Shaping a minibinder for a release factor-like protein

The target is a peptide chain release factor-like protein from Planctomycetota, or possibly one domain of it: MSTDRNNFITQPDRKLLAECAVETYRASGPGGQHRNKTESAVRLTHRPTGVVVTAAERRSQHENRRRAVERLRRAIALEVRLPVPPGAPPAGVLAAALADPAWPRISRRSPAHLVVAAHVLDHLEAACGRVSDAASRLGCSTASLVKFLSLDADLWQAAGLIRRRFGEKPLR

The starting design is a 76-residue minibinder: MSEEEKEQKKQLEENLKELKEFLKEAEENGNEGFAEFFKLIIEIIEENIDEFIKKGVGVKIIDDEDGEDFFKELFR

Backbone model:
């Protein structure tokens, strides 16, 4: 399972899309009547994980839109949780990231960033949303873990949702 | 070819036609992200057409009122 999630996150766009159901949407668009122009959106459902994302073309947001495939990779990393064995030390890509001198400022352009984020969230869930316990499990300081989570707004929100499920207060 | 496979092939060919129209529109609008996406999904389907006939194409075109409802929810 963990190997599968890592593969879904890192595999080429072609292979990831081949695993999806695709719905496309077409409408006249907000405020438009009797126009020949339409607006388009796509919804991707990743069949192996059930993760769903959407992407839409809007003129006012055109330049800031992430590609639908990139949205899917991020959603898989942030939403698919895998169990962590009790007492298991961090391993693989997560261990390498924690030992990297750049920690907690791992480049978001790195292919490994989403994989690391996914594993960090697994440990946060295993710690029942308690960040200090998660940091102890990871062998890093609480401050550095909070910093890592804070550098990506979607990651910060995902961590907050985990904490809410366990009754913890929002992160500052 | 079974009757189900004949119907799925017909639906697949119709979906491909629609996807190519989405691609053309994305290219005309300069939307590089959607153009890249539609090129890739069309290519995947065309290269694996027999497989998609067997398992069914997971492409659905939604327009008119249903499309407008989706866009209202998406951009609210």
């Amino acid at each position: 399972m963990s190997t599968d999630r890592n593969n879904f996150i890192t595999q080429p766009d072609r292979k990831l899309l081949a695993e999806c159901a695709v719905e496309t949407y077409r409408a006249s668009g907000p405020g438009g009547q009797h126009r020949n122009k339409t607006e388009s959106a796509v919804r991707l459902t990743h069949r192996p994980t059930g993760v769903v994302v959407t992407a839409a073309e809007r003129r006012s947001q055109h330049e800031n839109r992430r590609r639908a495939v990139e949205r899917l990779r991020r959603a898989i990393a942030l939403e698919v949780r895998l169990p962590v064995p009790p007492g298991a030390p961090p391993a693989g890509v997560l261990a390498a990231a924690l030992a990297d001198p750049a920690w907690p400022r791992i480049s978001r352009r790195s292919p490994a960033h989403l994989v690391v984020a996914a594993h960090v969230l697994d440990h946060l869930e295993a710690a029942c949303g308690r960040v200090s316990d998660a940091a102890s499990r990871l062998g890093c300081s609480t401050a550095s873990l909070v910093k890592f989570l804070s550098l990506d707004a979607d990651l910060w929100q995902a961590a907050g949702l985990i904490r809410r499920r366990f009754g913890e207060k929002p992160l500052r | 070819m079974s009757e189900e496979e004949k119907e799925q092939k017909k639906q697949l060919e119709e979906n491909l036609k629609e996807l190519k129209e989405f691609l053309k529109e994305a290219e005309e609008n300069g939307n590089e992200g959607f153009a890249e996406f539609f090129k890739l999904i069309i290519e995947i389907i065309e290269e694996n057409i027999d497989e998609f006939i067997k398992k069914g194409v997971g492409v659905k075109i939604i327009d008119d009122e249903d499309g407008e409802d989706f866009f209202k929810e998406l951009f609210r």

The target site spans several strands and the neighboring helices and loops. It mixes nonpolar side chains, such as L17, V22 and V42, with charged ones, such as R14, R26 and E57. Every structure and binding outcome here is computed, and none is measured in a laboratory.

Each trial makes one or more swaps in the template, the best design so far. Target residues are labelled as such, and all others belong to the binder.

Q: F34, in helix 2, has no dependable contacts, since the starting design cannot be placed reliably on the target. What would you anticipate from F34M?

A: A predicted improvement, so M34 enters the template. It rests against target A41 and E57, where a flexible chain may fit more easily than a rigid ring.

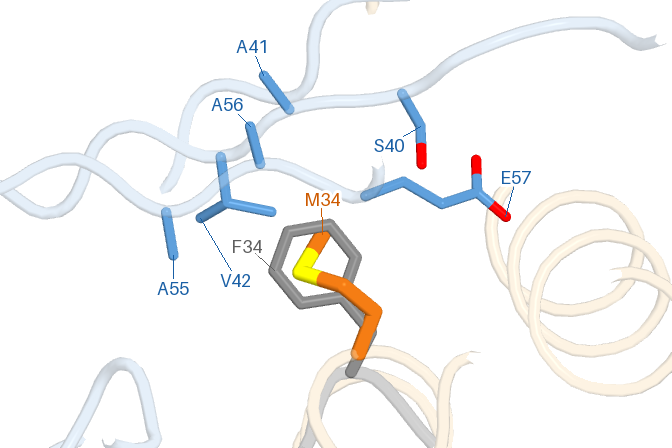
F34M, with the old side chain gray, the new one orange, and target residues including A41 and E57 blue. Dashes in these pictures mark polar contacts in a single prediction; the description keeps to bonds found in a majority of the models.

Q: F70, in helix 3, lies against target Y25, A41, R43 and T54. Does F70T make a better or a worse binder?

A: A far worse one in the prediction, and F70 stays. The variant has no reliable placement, probably because small, polar threonine cannot cover the patch the ring does.

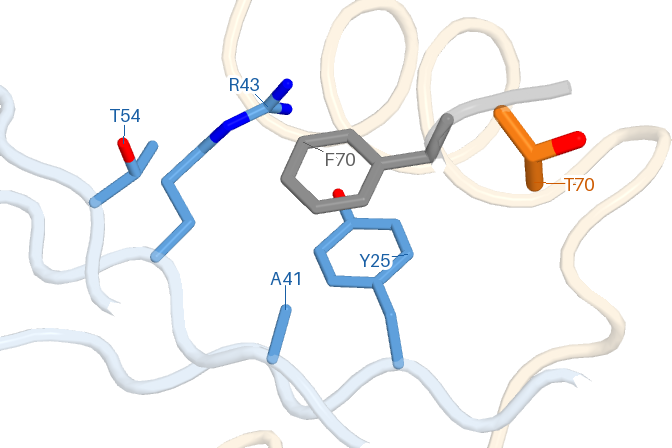
F70T, overlaid on the earlier pose, with target Y25, A41, R43 and T54.

Q: G33, in helix 2, makes no consistent contact. Does G33Q help the binder stick?

A: No, predicted binding is worse, and G33 stays. The placement becomes uncertain, suggesting that this position needs glycine's small size or backbone freedom.

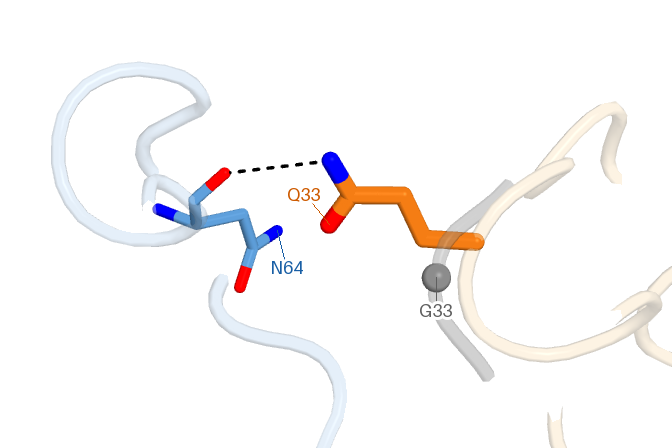
G33Q with target N64.

Q: I44 in helix 2 meets target R14 and L17, loop residue V57 has no regular partner, and F71 in helix 3 covers target Y25 to A27 and E39 to A41. With I44A, V57D and F71I, does binding match, exceed or fall short of the template's?

A: It is predicted to exceed it, and all three swaps carry forward. A44 keeps both partners, I71 gives up only target A41, and D57 grazes target R47. Smaller nonpolar side chains seem sufficient here, though no swap can be credited alone.

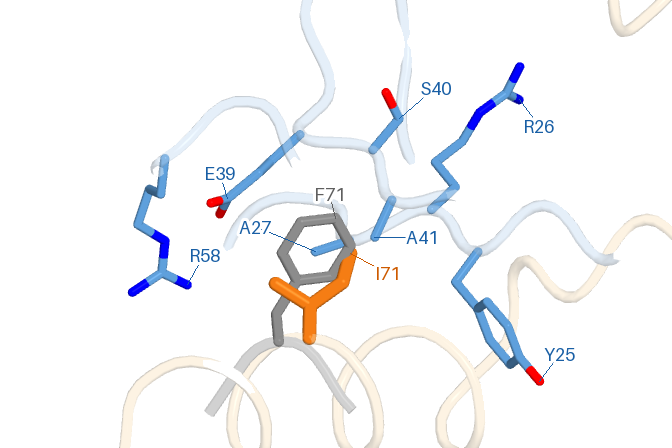
F71I with target Y25 to A27 and E39 to A41.

Q: In helix 1, E18 forms a salt bridge with target R26, and F22 touches target T24, R26 and S40. Loop residue D64 brushes that same arginine. After E18G, F22M and D64N, how well does the design bind?

A: Probably better, the prediction says, and this becomes the template. G18 loses the bridge, but E25 forms one with target R26. M22 holds target T24 and R26, while N64 remains peripheral. The replacement bridge may explain why E18 can be spared.

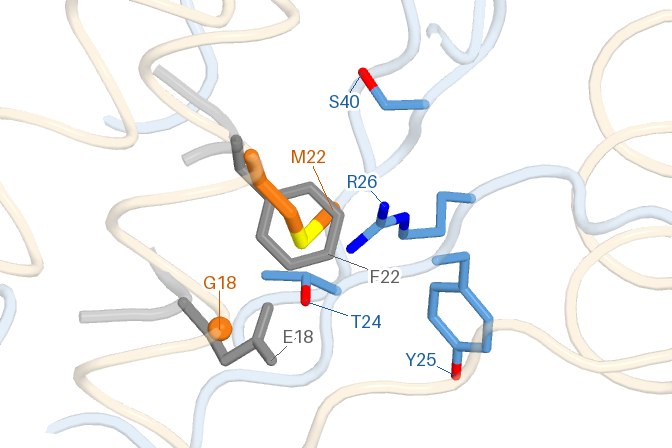
F22M and E18G with target T24, R26 and S40.

Q: G33 now skims target E57, strand residue I61 skims target T24, and F75 in helix 3 covers target A56, E57 and R58. Should G33Q, I61V and F75L go forward?

A: No, together they badly undermine predicted binding. L75 retains only target R58, Q33 brushes target N64 and R65, and V61 changes little. M34 also loses its backbone hydrogen bond to target E57, so a looser fit around that residue is a plausible cause.

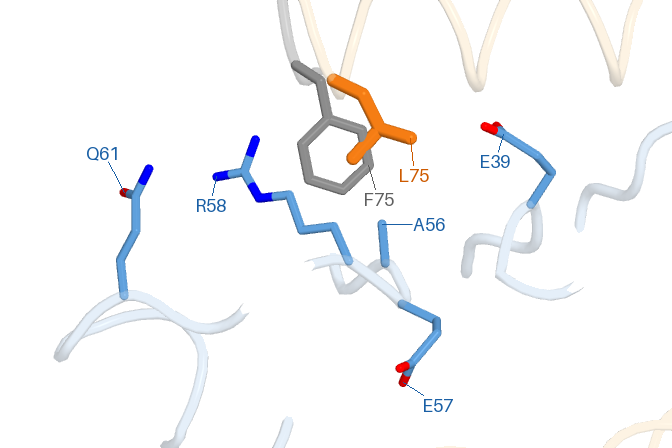
F75L with target A56, E57 and R58.

Q: Loop residue N31 leans on target E57. In the strand, I61 grazes target T24, while I62 touches target Y25 and pairs its backbone with target T24 and R26. What would you expect from N31A, I61Y and I62Y?

A: A steep predicted decline, so the template stands. A31 and Y62 keep the old contacts, and Y61 hydrogen-bonds to target R26. However, M34 loses target S40 and A41, hinting that local gains come at the expense of the fit elsewhere.

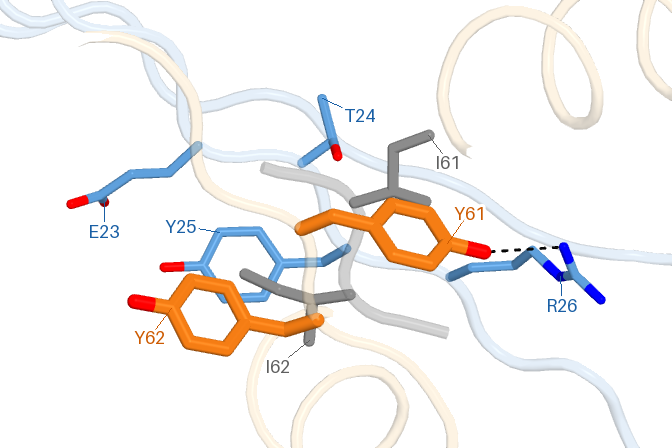
I62Y and I61Y with target E23 to R26.

Q: Loop residue D63 sits against target R26 and makes a backbone hydrogen bond to target S28. Is the binder better or worse with D63E?

A: Worse, as modelled, and D63 stays. E63 still touches target R26, but the hydrogen bond disappears. The charge is unchanged, so the extra length is the likely problem.

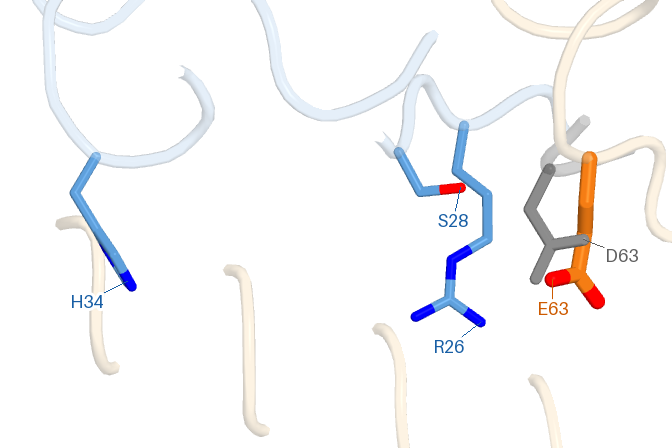
D63E with target R26, S28 and H34.

Q: Q8 in helix 1 has no lasting contact. In the loops, D57 lightly touches target A21 and R47, and N64 brushes target R26. Do Q8R, D57P and N64D improve the grip?

A: No, predicted binding weakens, and none is kept. R8 finds no partner, D64 remains marginal, and P57 gains a backbone hydrogen bond to target R47. Lost hydrogen bonds from N29 and K55 may outweigh that gain, but the contacts give no clear cause.

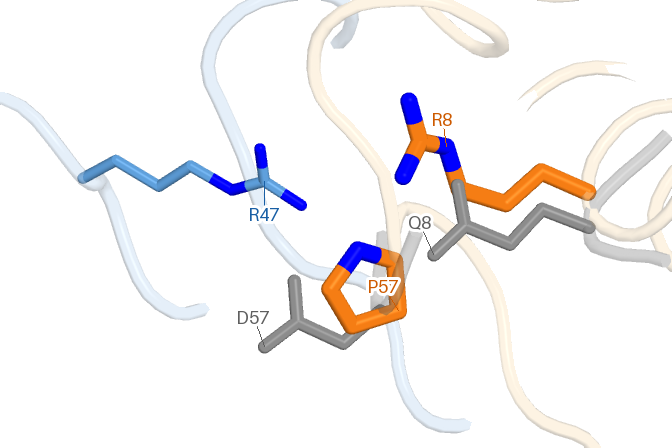
D57P and Q8R with target R47.

Q: M34 nestles against target S40, A41, V42 and E57. Nearby F38 meets target T24, and L74 in helix 3 skims target A41, T54 and A56. Does a variant with M34E, F38Y and L74V match, beat or trail the template?

A: It trails far behind in predicted binding and is dropped. E34 and Y38 both engage target R65, and V74 sits more snugly. Yet E34 also lies near negatively charged target E39, and putting a charge in methionine's place may cost more than the new contacts repay.

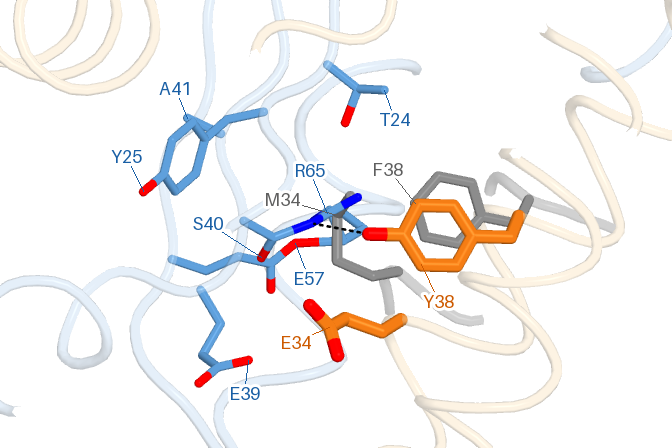
M34E and F38Y with target T24, E39, S40 and R65.

Q: F37, in helix 2, contacts target L17, V22, V42 and L44. F38 still meets target T24, and L74 still skims target A41, T54 and A56. How does binding look after F37L, F38L and L74I?

A: Probably better, by the prediction, and all three join the template. L37 settles against target V42 and A68, L38 grazes target V42, and I74 meets target A56. M34 and A44 gain contacts too, so shedding the rings may let helix 2 seat better.

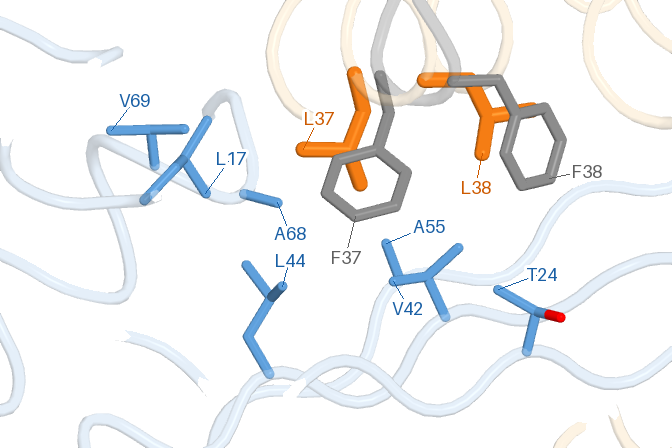
F37L and F38L with target L17, T24, V42 and A68.

Q: L37 now rests on target V42 and A68. Should the single reversal L37F be adopted?

A: No, it sharply reduces predicted binding. The ring adds target L44 and V69, but M34 loses target A55 and I41 loses target L17. This isolates leucine as the better choice in the current template, perhaps because it leaves its neighbors room to settle.

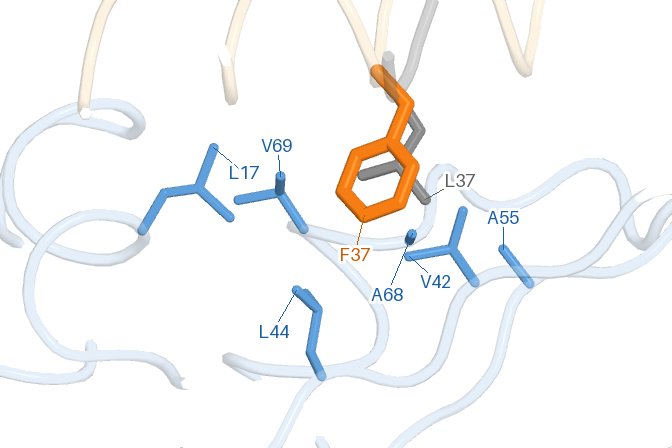
L37F with target V42, L44, A68 and V69.

Q: L37 touches target V42 and A68. One turn along, I41 meets target L17 and V22, while I61 brushes target T24. What do you anticipate from L37P, I41F and I61V?

A: A large predicted decline, leaving the template unchanged. The binder shifts, with P37 keeping only target A68, F41 reaching target C20 to V22 and L44, and V61 still marginal. Proline may distort the helix, and the added ring may displace it.

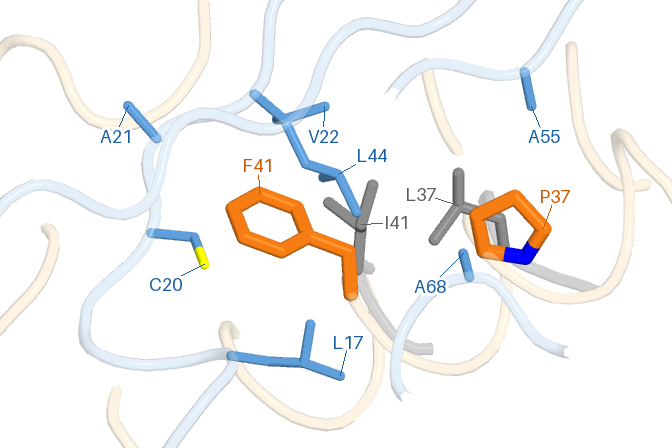
I41F and L37P with target L17, V22, L44 and A68.

Q: M22 lies across target T24 and R26. Does M22E give a better or a worse binder?

A: A much worse one, as computed, so M22 stays. The binder adopts a different pose, with E22 just reaching target G92. Although glutamate could pair with arginine, this spot seems to need nonpolar contact.

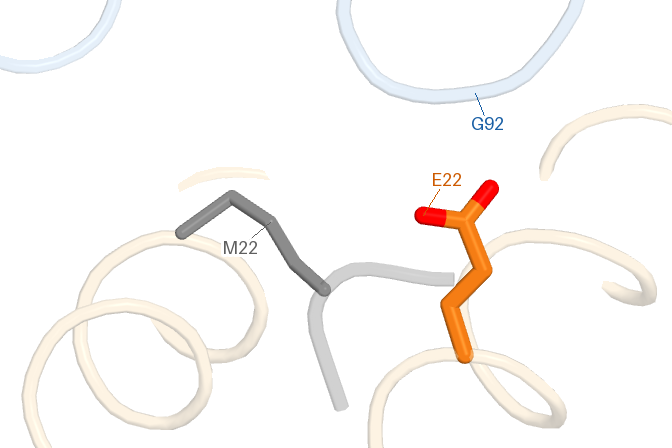
M22E with target G92, the old binder overlaid on the new pose.

Q: M22 touches target T24 and R26, and D63 now forms a salt bridge with that arginine. E68 in helix 3 touches target A27, hydrogen-bonds to target H34 and pairs with target K37. Do M22K, D63F and E68D make the binder stick better?

A: No, predicted binding is far worse, and all are discarded. The pose moves, and K22 hydrogen-bonds to target S40 but sits near positive target R26. F63 touches that arginine without a salt bridge, and D68 loses its partners. Poorer charge matching probably contributes.

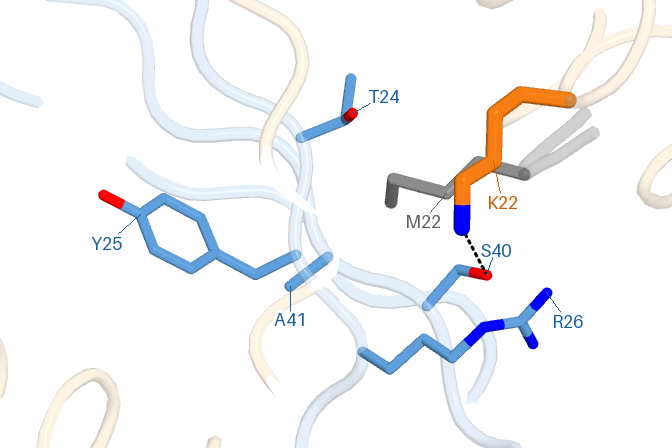
M22K with target T24, R26 and S40.

Q: E36 in helix 2 forms a salt bridge with target R67. F70 covers target Y25, A41, R43 and T54, and F75 covers target E39 and A56 to R58. With E36Y, F70L and F75Y, does binding hold, rise or fall short?

A: It falls short in the prediction, and the template stands. Y36 touches target R67 without the charge pair, and L70 keeps only target Y25. Y75 hydrogen-bonds to the backbone of target R58, which apparently cannot make up for the losses.

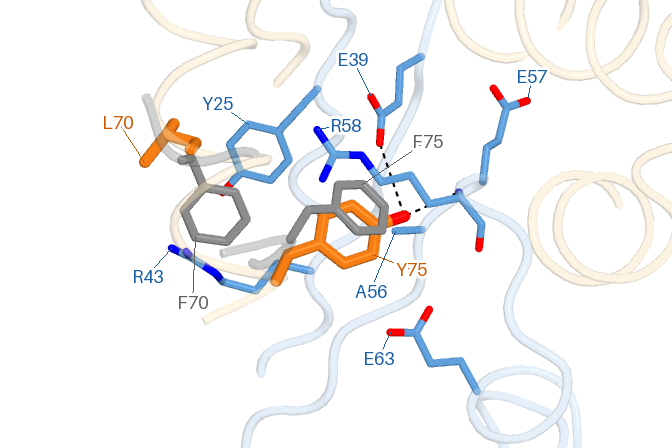
F75Y and F70L with target Y25, R43, A56 and R58.

Q: M22 meets target T24 and R26, M34 spans target S40 to V42 and A55 to E57, and N48 in helix 2 touches target A18. Are M22F, M34R and N48D worth keeping?

A: No, they greatly weaken predicted binding. F22 keeps the same partners, D48 loses contact, and R34 trades methionine's broad fit for hydrogen bonds to target S40. That trade is a likely cause, though it is not tested alone.

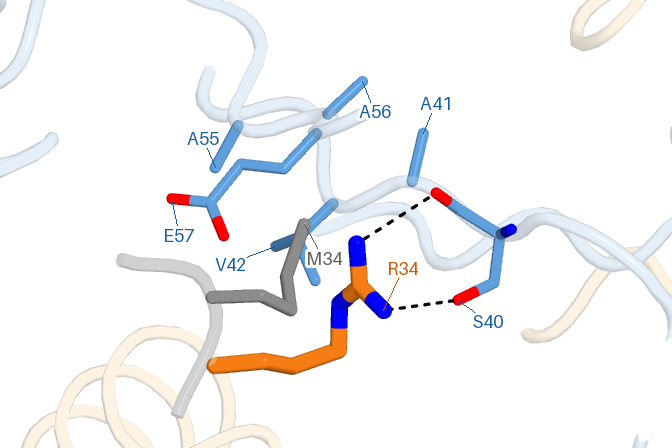
M34R with target S40 to V42 and A55 to E57.

The best design overall comes from the trial of F37L, F38L and L74I. It also carries F34M, I44A, V57D, F71I, E18G, F22M and D64N, and is predicted to bind far better than the start.

Its sequence is: MSEEEKEQKKQLEENLKGLKEMLKEAEENGNEGMAELLKLIIEAIEENIDEFIKKGDGVKIIDNEDGEDFIKEIFR

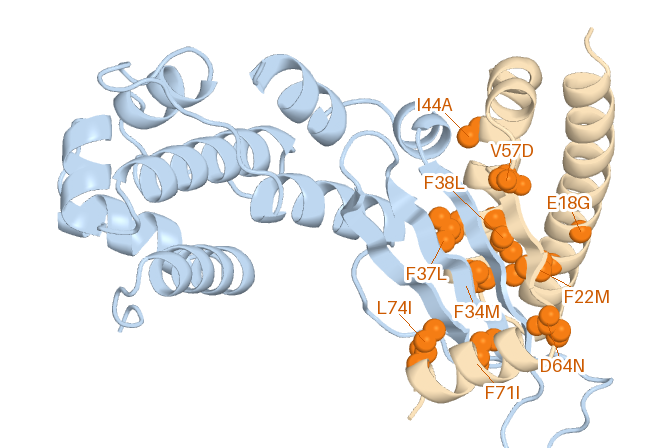
The final complex, with the target pale blue, the binder pale orange, and side chains that differ from the start as orange spheres.

For this target, the predictions favor a helix 2 with moderately sized nonpolar side chains. Methionine at 34 lies across the strands bearing target A41 and A56, and leucine at 37 meets target V42 and A68. Each beats phenylalanine in a single swap. I41 and A44 continue that face toward target L17. In helix 3, they favor keeping phenylalanine at 70 and, on less direct evidence, at 75, while isoleucine serves at 71 and 74.

Around this core, they favor a nonpolar residue at 22, glycine at 33, and a strand whose backbone pairs with target V22 and T24. Acidic side chains meet the target's positive charges: E25 and D63 at target R26, E36 at target R67, E43 and E47 at target R14, and E68 at target K37. The predictions argue against charge at 22, glutamine at 33 and extra length at 63, and grouped swaps also cast doubt on charge at 34 and proline at 37. They repeatedly disfavor variants that add contacts in one place while loosening the fit elsewhere.